# Side-chain changes in a minibinder against RelE

The target is the bacterial addiction module toxin RelE: MKAWGVQIGQSAARKLRKLDPQITRELLLYVQGVADSGNPRSKGKPLEGDMAGLWRYRVRDWRVIVLIEDHIITITVIDVGHRSEIYRK

The starting design is an 86-residue minibinder: MDDKEILKKILKEFQKIAEEFAPKGYDFKFKIKGNKLLVEDKKGVIATINVKALLRQYKSNKDGSALYFHLRIILEIFAEQAKKEQ

Predicted complex (target, then binder):
Amino acid sequence: MKAWGVQIGQSAARKLRKLDPQITRELLLYVQGVADSGNPRSKGKPLEGDMAGLWRYRVRDWRVIVLIEDHIITITVIDVGHRSEIYRK
Amino acid sequence: MDDKEILKKILKEFQKIAEEFAPKGYDFKFKIKGNKLLVEDKKGVIATINVKALLRQYKSNKDGSALYFHLRIILEIFAEQAKKEQ
């Protein structure tokens, strides 16, 4: 079982600072739980198109966008967002 | 440096970083449970770090600076949010 590490990108960190503390705790512990499973792709789905190469987890009504880098055994949180955001098209 | 010495160095630096938040009223603690290091605040666990991952990341960066940077990010997030609750 590979020991996956978790990192937080600056953009994601800025958003996480603004969230309700319970939500932030839940999102980060979820990602750490996936890392601890040894298979970061056991949950979530790959993103396509302009975001190809990234992965998405769903945590209740929240999305967590990550980069999974197998060669350094690291999951980096790139972005977080609520599914009710106005980006819909 | 062997793994035990590396781990001691990492934990010492983690303690130093956590102490920077003590004057602001935050008491961040570390516990080893099985093969994981737990990072806690007064409300519970805010992060878990696999010990093997910790050592691997230290060795790949030669000085551990990336590990310390990411711990600071985590602690700053929770400290900043607690300030807003005042």
């Amino acid at each position: 079982m590979k020991a996956w590490g978790v990192q937080i990108g600056q953009s994601a960190a800025r958003k996480l600072r603004k969230l309700d503390p319970q939500i932030t705790r839940e999102l980060l512990l979820y990602v750490q739980g996936v890392a601890d499973s040894g298979n970061p792709r056991s949950k979530g789905k790959p993103l396509e198109g302009d975001m190809a190469g990234l992965w998405r987890y769903r945590v209740r009504d929240w999305r967590v966008i990550v980069l999974i880098e197998d060669h350094i055994i690291t999951i980096t949180v790139i972005d977080v967002g609520h599914r009710s955001e106005i980006y819909r098209k | 440096m062997d793994d035990k010495e590396i781990l001691k160095k990492i934990l010492k630096e983690f303690q130093k970083i956590a102490e920077e938040f003590a004057p602001k009223g935050y008491d961040f603690k570390f516990k080893i449970k099985g093969n994981k290091l737990l990072v806690e605040d007064k409300k519970g666990v805010i992060a878990t770090i696999n010990v093997k991952a910790l050592l691997r990341q230290y060795k790949s960066n030669k000085d551990g600076s990336a590990l310390y940077f990411h711990l600071r990010i985590i602690l700053e997030i929770f400290a900043e949010q607690a300030k807003k609750e005042q």

The binder's third helix lies across target Ile8 and a helical stretch from Ala13 to Leu28. Its third strand runs beside target Arg25, and its second helix meets target Ala3 and Ile73. Binder Lys36, Asp41 and Glu76 form salt bridges with target Asp36, Arg25 and Arg17, respectively.

Every structure and binding effect described here is computed, not measured. All mutations are in the binder, and each design is built on and compared with the current lead, initially the starting design.

## 1. Asp41Ile and Arg56Leu

Loop residue Asp41 pairs with target Arg25, while Arg56, in the second helix, hydrogen-bonds to the backbone of target Ala3 and rests against target Ile73. The variant's predicted grip on the target is far looser than before, and both mutations are dropped.

No reliable pose emerges. Hydrocarbon side chains cannot supply either polar interaction, a plausible cause, though either mutation could be responsible.

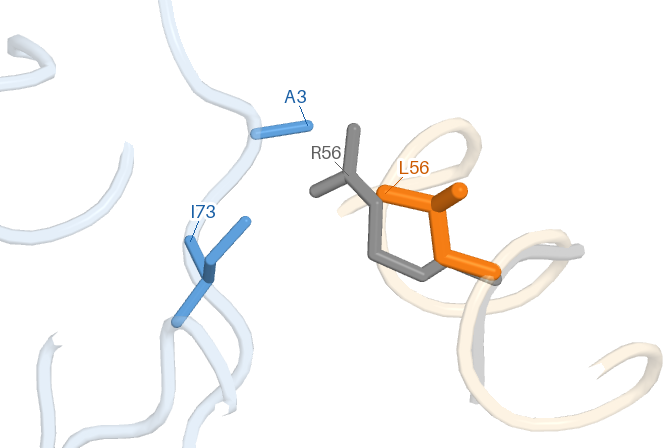
Arg56Leu, overlaid on the earlier pose near target Ala3 and Ile73, with the old side chain gray, the new one orange and target residues blue. These views use one predicted model apiece and draw its polar contacts as dashes; the discussion ignores those that don't recur across predictions.

## 2. Lys52Glu and Ile74Val

Lys52, in the second helix, grazes target Ala3, and Ile74, in the third, grazes target Ile8. The computed effect on binding is neutral, so the current lead stays.

Glu52 rests on target Ala3, while Val74 remains marginal. Binder His70 trades its hydrogen bond with target Gln7 for one to the target Ile8 backbone. These modest rearrangements appear to balance out.

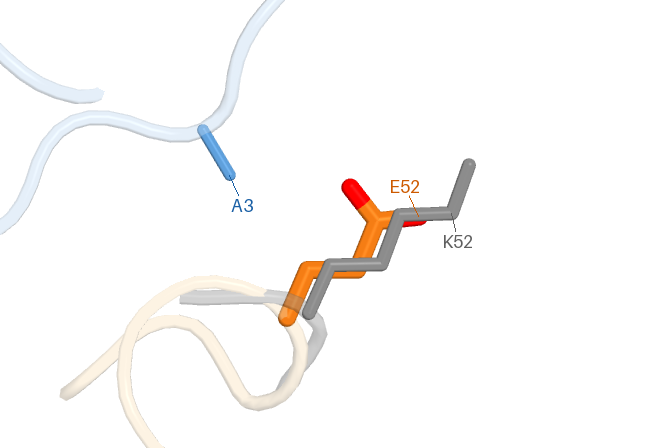
Lys52Glu beside target Ala3.

## 3. Lys84Arg

Lys84, at the end of the third helix, hydrogen-bonds to the backbone of target Arg17. With arginine here, predicted binding gets better, and this design becomes the current lead.

Arg84 keeps that bond, adds one to the backbone of target Leu19 and lies against target Lys18. Its branched guanidinium group probably suits the carbonyls exposed where the target helix ends.

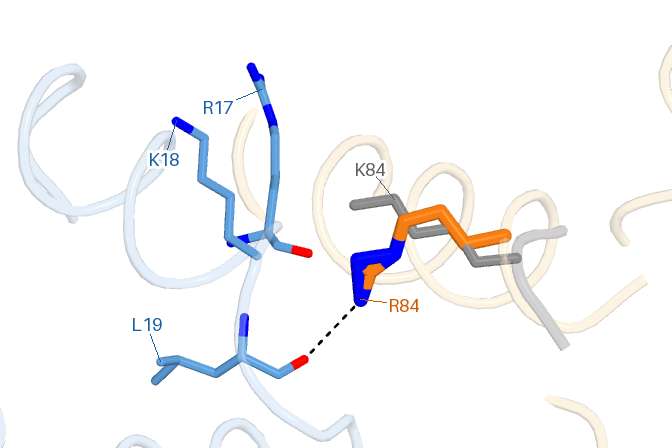
Lys84Arg with target Arg17, Lys18 and Leu19.

## 4. Ile74Thr and Ile77Val

Both positions lie in the third helix, where Ile74 skims target Ile8 and Ile77 nestles among target Ile8, Ala13, Leu16 and Arg17. The pair is predicted to weaken the interaction greatly and is discarded.

The variant has no dependable pose. Valine may underfill this largely hydrophobic patch, and threonine brings a hydroxyl to its edge, but their effects cannot be separated.

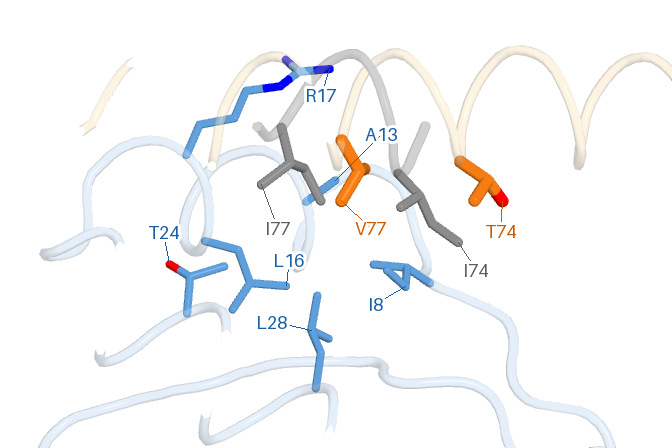
Ile77Val and Ile74Thr overlaid on the earlier pose, near target Ile8, Ala13, Leu16 and Arg17.

## 5. Val45Leu and Ala66Glu

Val45, in the third strand, bonds through its backbone to target Arg25; Ala66, in the third helix, has no lasting target contact. The substitutions enhance predicted affinity, and both enter the current lead.

Leu45 reaches target Leu29 and binder Ile74 settles against target Ile8, while Glu66 makes no stable contact. Added hydrophobic packing is a reasonable explanation, although an indirect contribution from Glu66 remains possible.

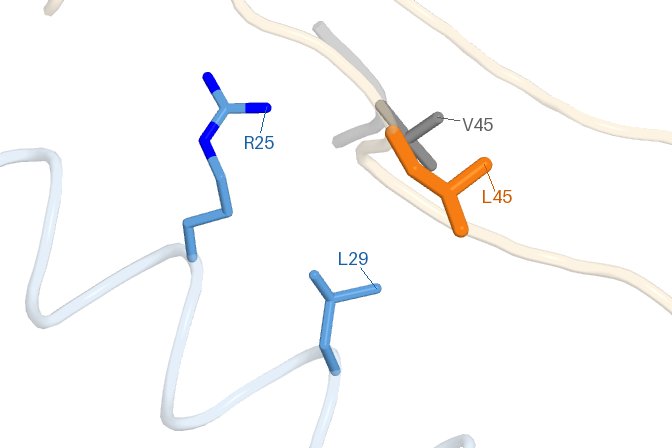
Val45Leu with target Arg25 and Leu29.

## 6. Ala47Ile and Ile77Met

Ala47, in the third strand, lightly touches target Leu29 and Gln32, and Ile77 occupies the patch around target Ala13. The modelled grip is looser than before, so neither mutation is kept.

Ile47 gains target Leu28. Met77 retains target Leu16 and Arg17 but trades target Ile8 and Ala13 for Thr24. Binder His70 loses its hydrogen bond, Ile73 its packing and Glu76 its salt bridge, suggesting that the new side chains unseat the third helix.

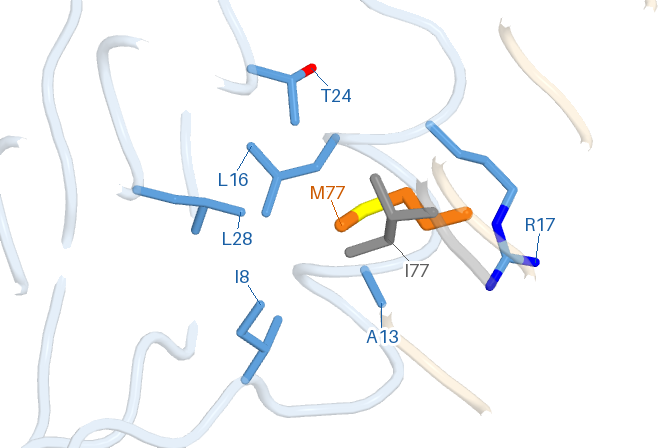
Ile77Met among target Ile8, Ala13, Leu16, Arg17 and Thr24.

## 7. Lys36Leu and Ala53Leu

Lys36, in the second strand, forms a salt bridge with target Asp36, and Ala53, in the second helix, sits against target Ala3. The predicted effect on binding is negative, and the current lead is retained.

Leu36 only brushes the aspartate, and Leu53 contacts target Gly5 instead of Ala3. Binder Ile73 and Ile74 both leave target Ile8. The lost charge pair, the added bulk or both may be responsible.

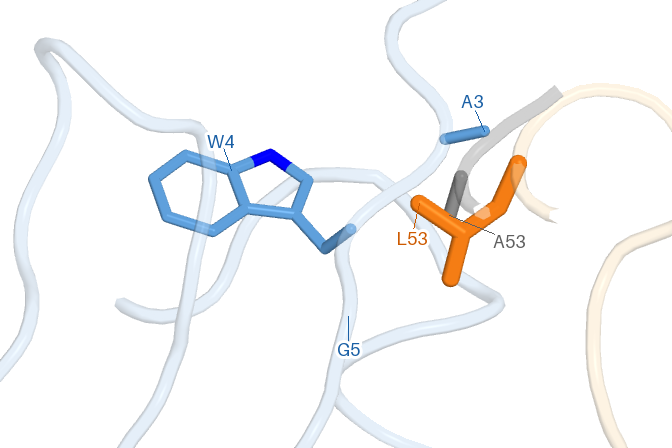
Ala53Leu with target Ala3, Trp4 and Gly5.

## 8. Ala47Asn and Asn50Tyr

In the third strand, Ala47 lies at the fringe of target Leu29 and Gln32, while Asn50 rests on target Ala3. Computed binding gets much worse, and the pair is set aside.

Asn47 grazes target Gln32, and Tyr50 still meets target Ala3, though binder Ala53 no longer does. Crowding is possible, but these small contact changes do not explain so large a decline.

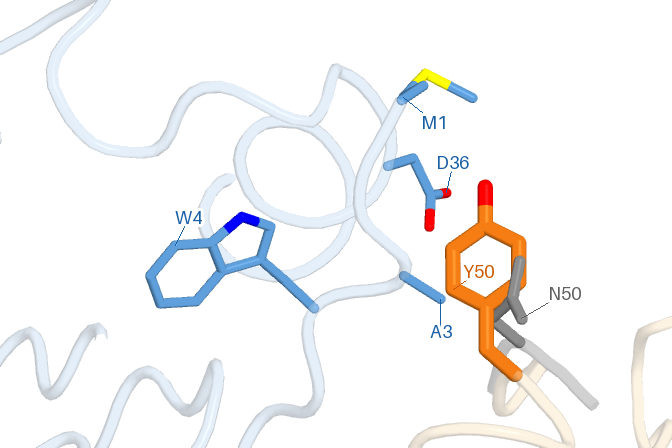
Asn50Tyr near target Met1, Ala3, Trp4 and Asp36.

## 9. Tyr68Leu

Tyr68, in the third helix, makes no persistent contact with the target. The mutation is predicted to weaken the interaction and is not carried forward.

Leu68 makes no lasting contact either, yet the backbone hydrogen bond between binder Thr48 and target Gln32 disappears. The effect is presumably indirect, perhaps because the aromatic ring supports the binder's own fold.

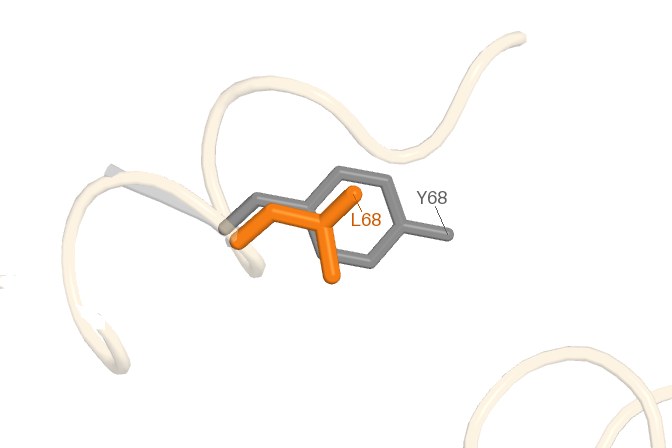
Tyr68Leu, with no target residue near enough to show.

## 10. Asn50Pro and Phe78Leu

Asn50 touches target Ala3, and Phe78, in the third helix, covers target Thr24, Arg25 and Leu28. The substitutions sharply reduce predicted affinity, leaving the current lead in place.

No credible pose is found. Proline lacks a backbone NH and can distort a strand, while leucine offers less surface than phenylalanine. Either could account for the result.

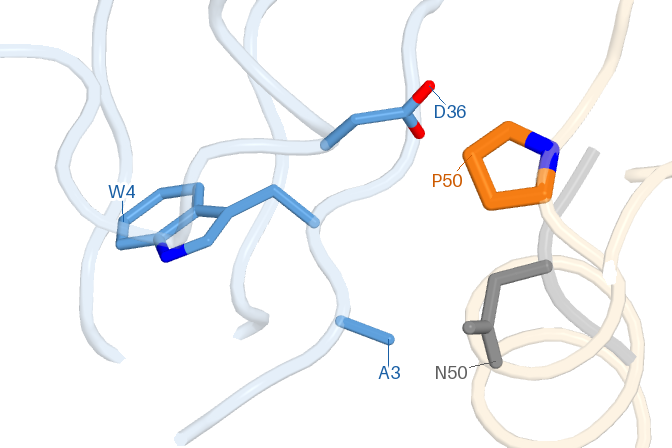
Asn50Pro near target Ala3, Trp4 and Asp36.

## 11. Lys52Met and Arg56Lys

In the second helix, Lys52 now rests on target Ala3, and Arg56 hydrogen-bonds to the backbones of target Ala3 and Ile73 while lying against the latter. The predicted grip is much looser than before, and both mutations are rejected.

Met52 and Lys56 retain only glancing contacts. As in design 1, the decline accompanies loss of Arg56. This suggests that its guanidinium group matters beyond its charge, although neither design isolates it.

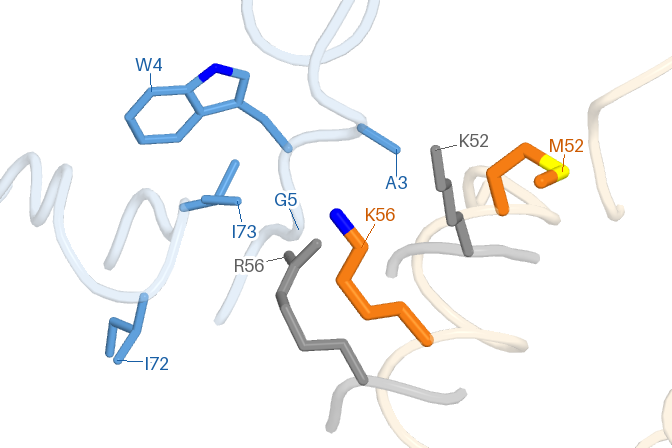
Arg56Lys and Lys52Met near target Ala3, Ile72 and Ile73.

## 12. Gln81Pro

Gln81, late in the third helix, hydrogen-bonds to target Thr24 and the backbones of target Leu16 and Leu19, and touches target Arg17 and Pro21. The modelled effect on binding is roughly neutral, and the current lead keeps glutamine.

Pro81 holds no stable contact, and binder Thr48, Ile74 and Ile77 also lose interactions. The contacts do not explain this tolerance, which suggests that glutamine's bonds are less important than they look.

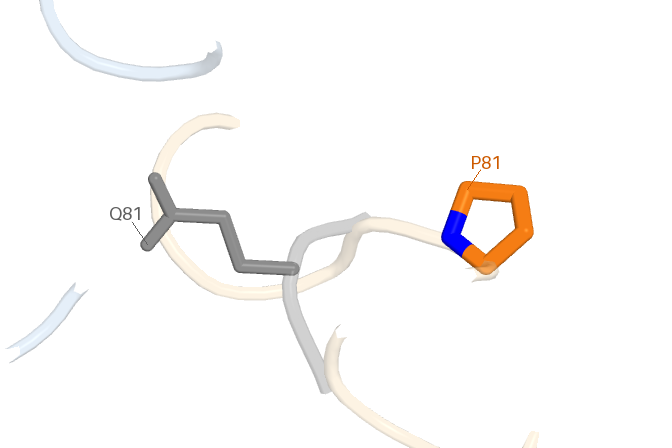
Gln81Pro with the old binder overlaid on the new pose and no target residue near enough to show.

## 13. Gln81Tyr

The same glutamine, bonded to target Leu16, Leu19 and Thr24, is replaced by an aromatic residue. Predicted binding gets worse, so the mutation is dropped.

Tyr81 preserves those hydrogen bonds, but binder Ile77 loses target Ile8 and binder Phe78 loses target Leu28. Given the proline result, a bulky ring that displaces its neighbours may cost more than giving up this position's contacts.

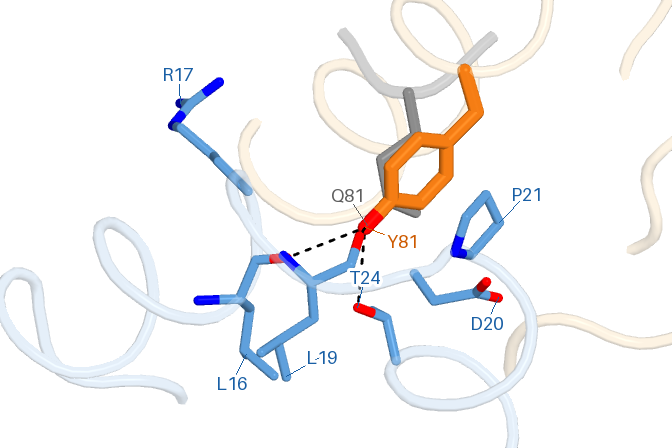
Gln81Tyr with target Leu16, Leu19, Pro21 and Thr24.

## 14. Ser60Arg

Ser60, in the second helix, has no consistent target contact. The mutation is predicted to strengthen the interaction and joins the current lead.

Arg60 extends to target Ile72. Its length probably recruits surface beyond serine's reach, and the gain comes despite loss of the salt bridge between binder Glu76 and target Arg17.

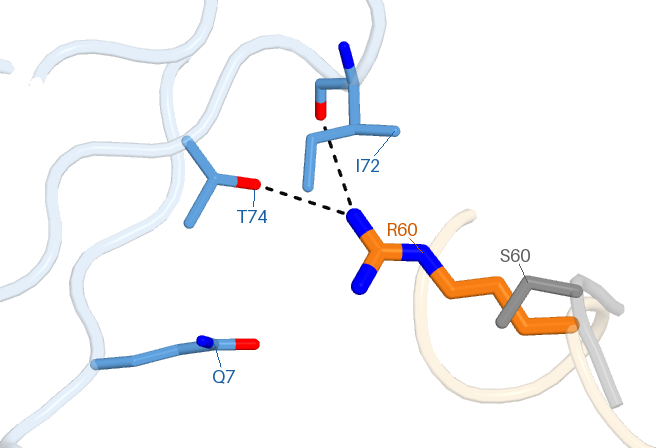
Ser60Arg near target Gln7, Ile72 and Thr74.

## 15. Phe30Val and His70Asn

Phe30, in the first strand, makes no stable target contact; His70, in the third helix, touches and hydrogen-bonds to target Gln7. The substitutions enhance computed affinity, and both are carried forward.

Asn70 stays against target Gln7 and bonds to the backbones of target Val6 and Ile8. Binder Asn50 gains a bond to target Asp36, while Arg56 loses its bond to target Ile73. An amide, both donor and acceptor, plausibly suits this exposed strand edge, though Val30 may contribute without touching the target.

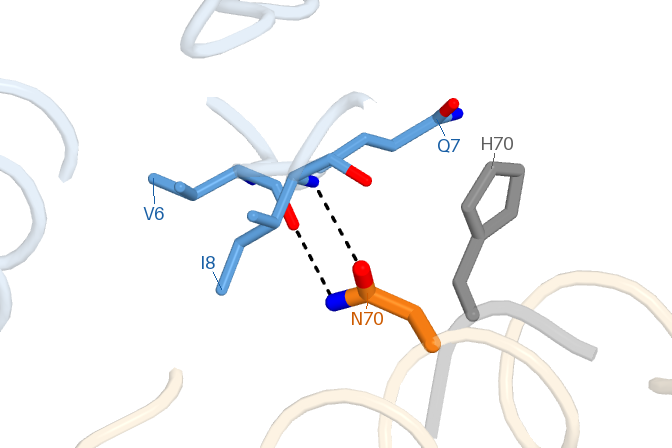
His70Asn with target Val6, Gln7 and Ile8.

## 16. Thr48Ala

Thr48, in the third strand, hydrogen-bonds through its backbone to target Gln32. The predicted grip is no tighter or looser than before, and threonine stays.

Ala48 keeps the bond, as expected for a main-chain interaction. Binder Asn50 loses its bond to target Asp36 at little apparent cost.

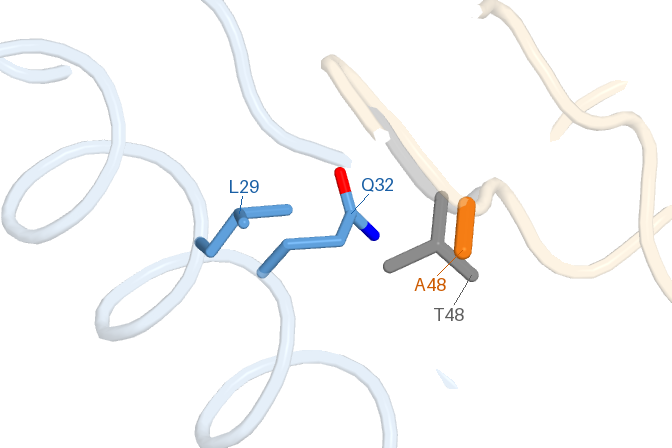
Thr48Ala near target Leu29 and Gln32.

## 17. Gln57Met

Gln57, in the second helix, forms no lasting target contact. The predicted effect on binding is neutral, so the mutation is not adopted.

Met57 skims target Gly5, Val6 and Gln7, probably too lightly to bury much surface. Binder Arg60 gains hydrogen bonds to target Gln7 and Thr74 without evident benefit.

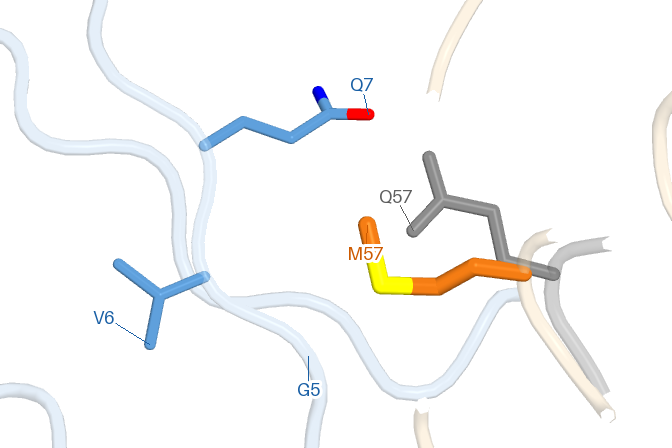
Gln57Met beside target Gly5, Val6 and Gln7.

## Final design and what the target favors

Design 15 is the best overall, with a confidently modelled interface and far better predicted binding than the start. It carries Phe30Val, Val45Leu, Ser60Arg, Ala66Glu, His70Asn and Lys84Arg.

Final sequence: MDDKEILKKILKEFQKIAEEFAPKGYDFKVKIKGNKLLVEDKKGLIATINVKALLRQYKRNKDGSELYFNLRIILEIFAEQAKREQ

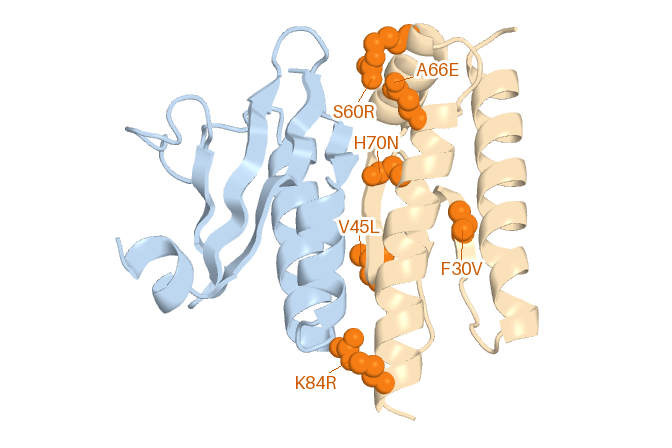
The final complex, with the target pale blue, the binder pale orange and side chains that differ from the start as orange spheres.

The predictions favor a close-fitting hydrophobic centre: binder Ile73 and Ile74 on target Ile8, Ile77 against target Ala13 and Leu16, Phe78 over target Leu28, and Leu45 on target Leu29.

Around it, they favor polar side chains that reach the target's backbone: Arg84 at target Arg17 and Leu19, Asn70 at target Val6 and Ile8, Arg56 at target Ala3, and Arg60 at target Ile72. Binder Lys36 and Asp41 supply complementary charges to target Asp36 and Arg25. Only the gains from Arg84 and Arg60 come from single mutations, so the other preferences are less certain.

The predictions disfavor tyrosine at binder position 81 and leucine in place of Tyr68. Paired mutations also argue for caution in replacing Arg56, Ile77, Phe78, Asn50 or the charged anchors, and in enlarging Ala47 or Ala53. Extra contacts alone are not enough, particularly when the third helix loses its hydrophobic packing in exchange.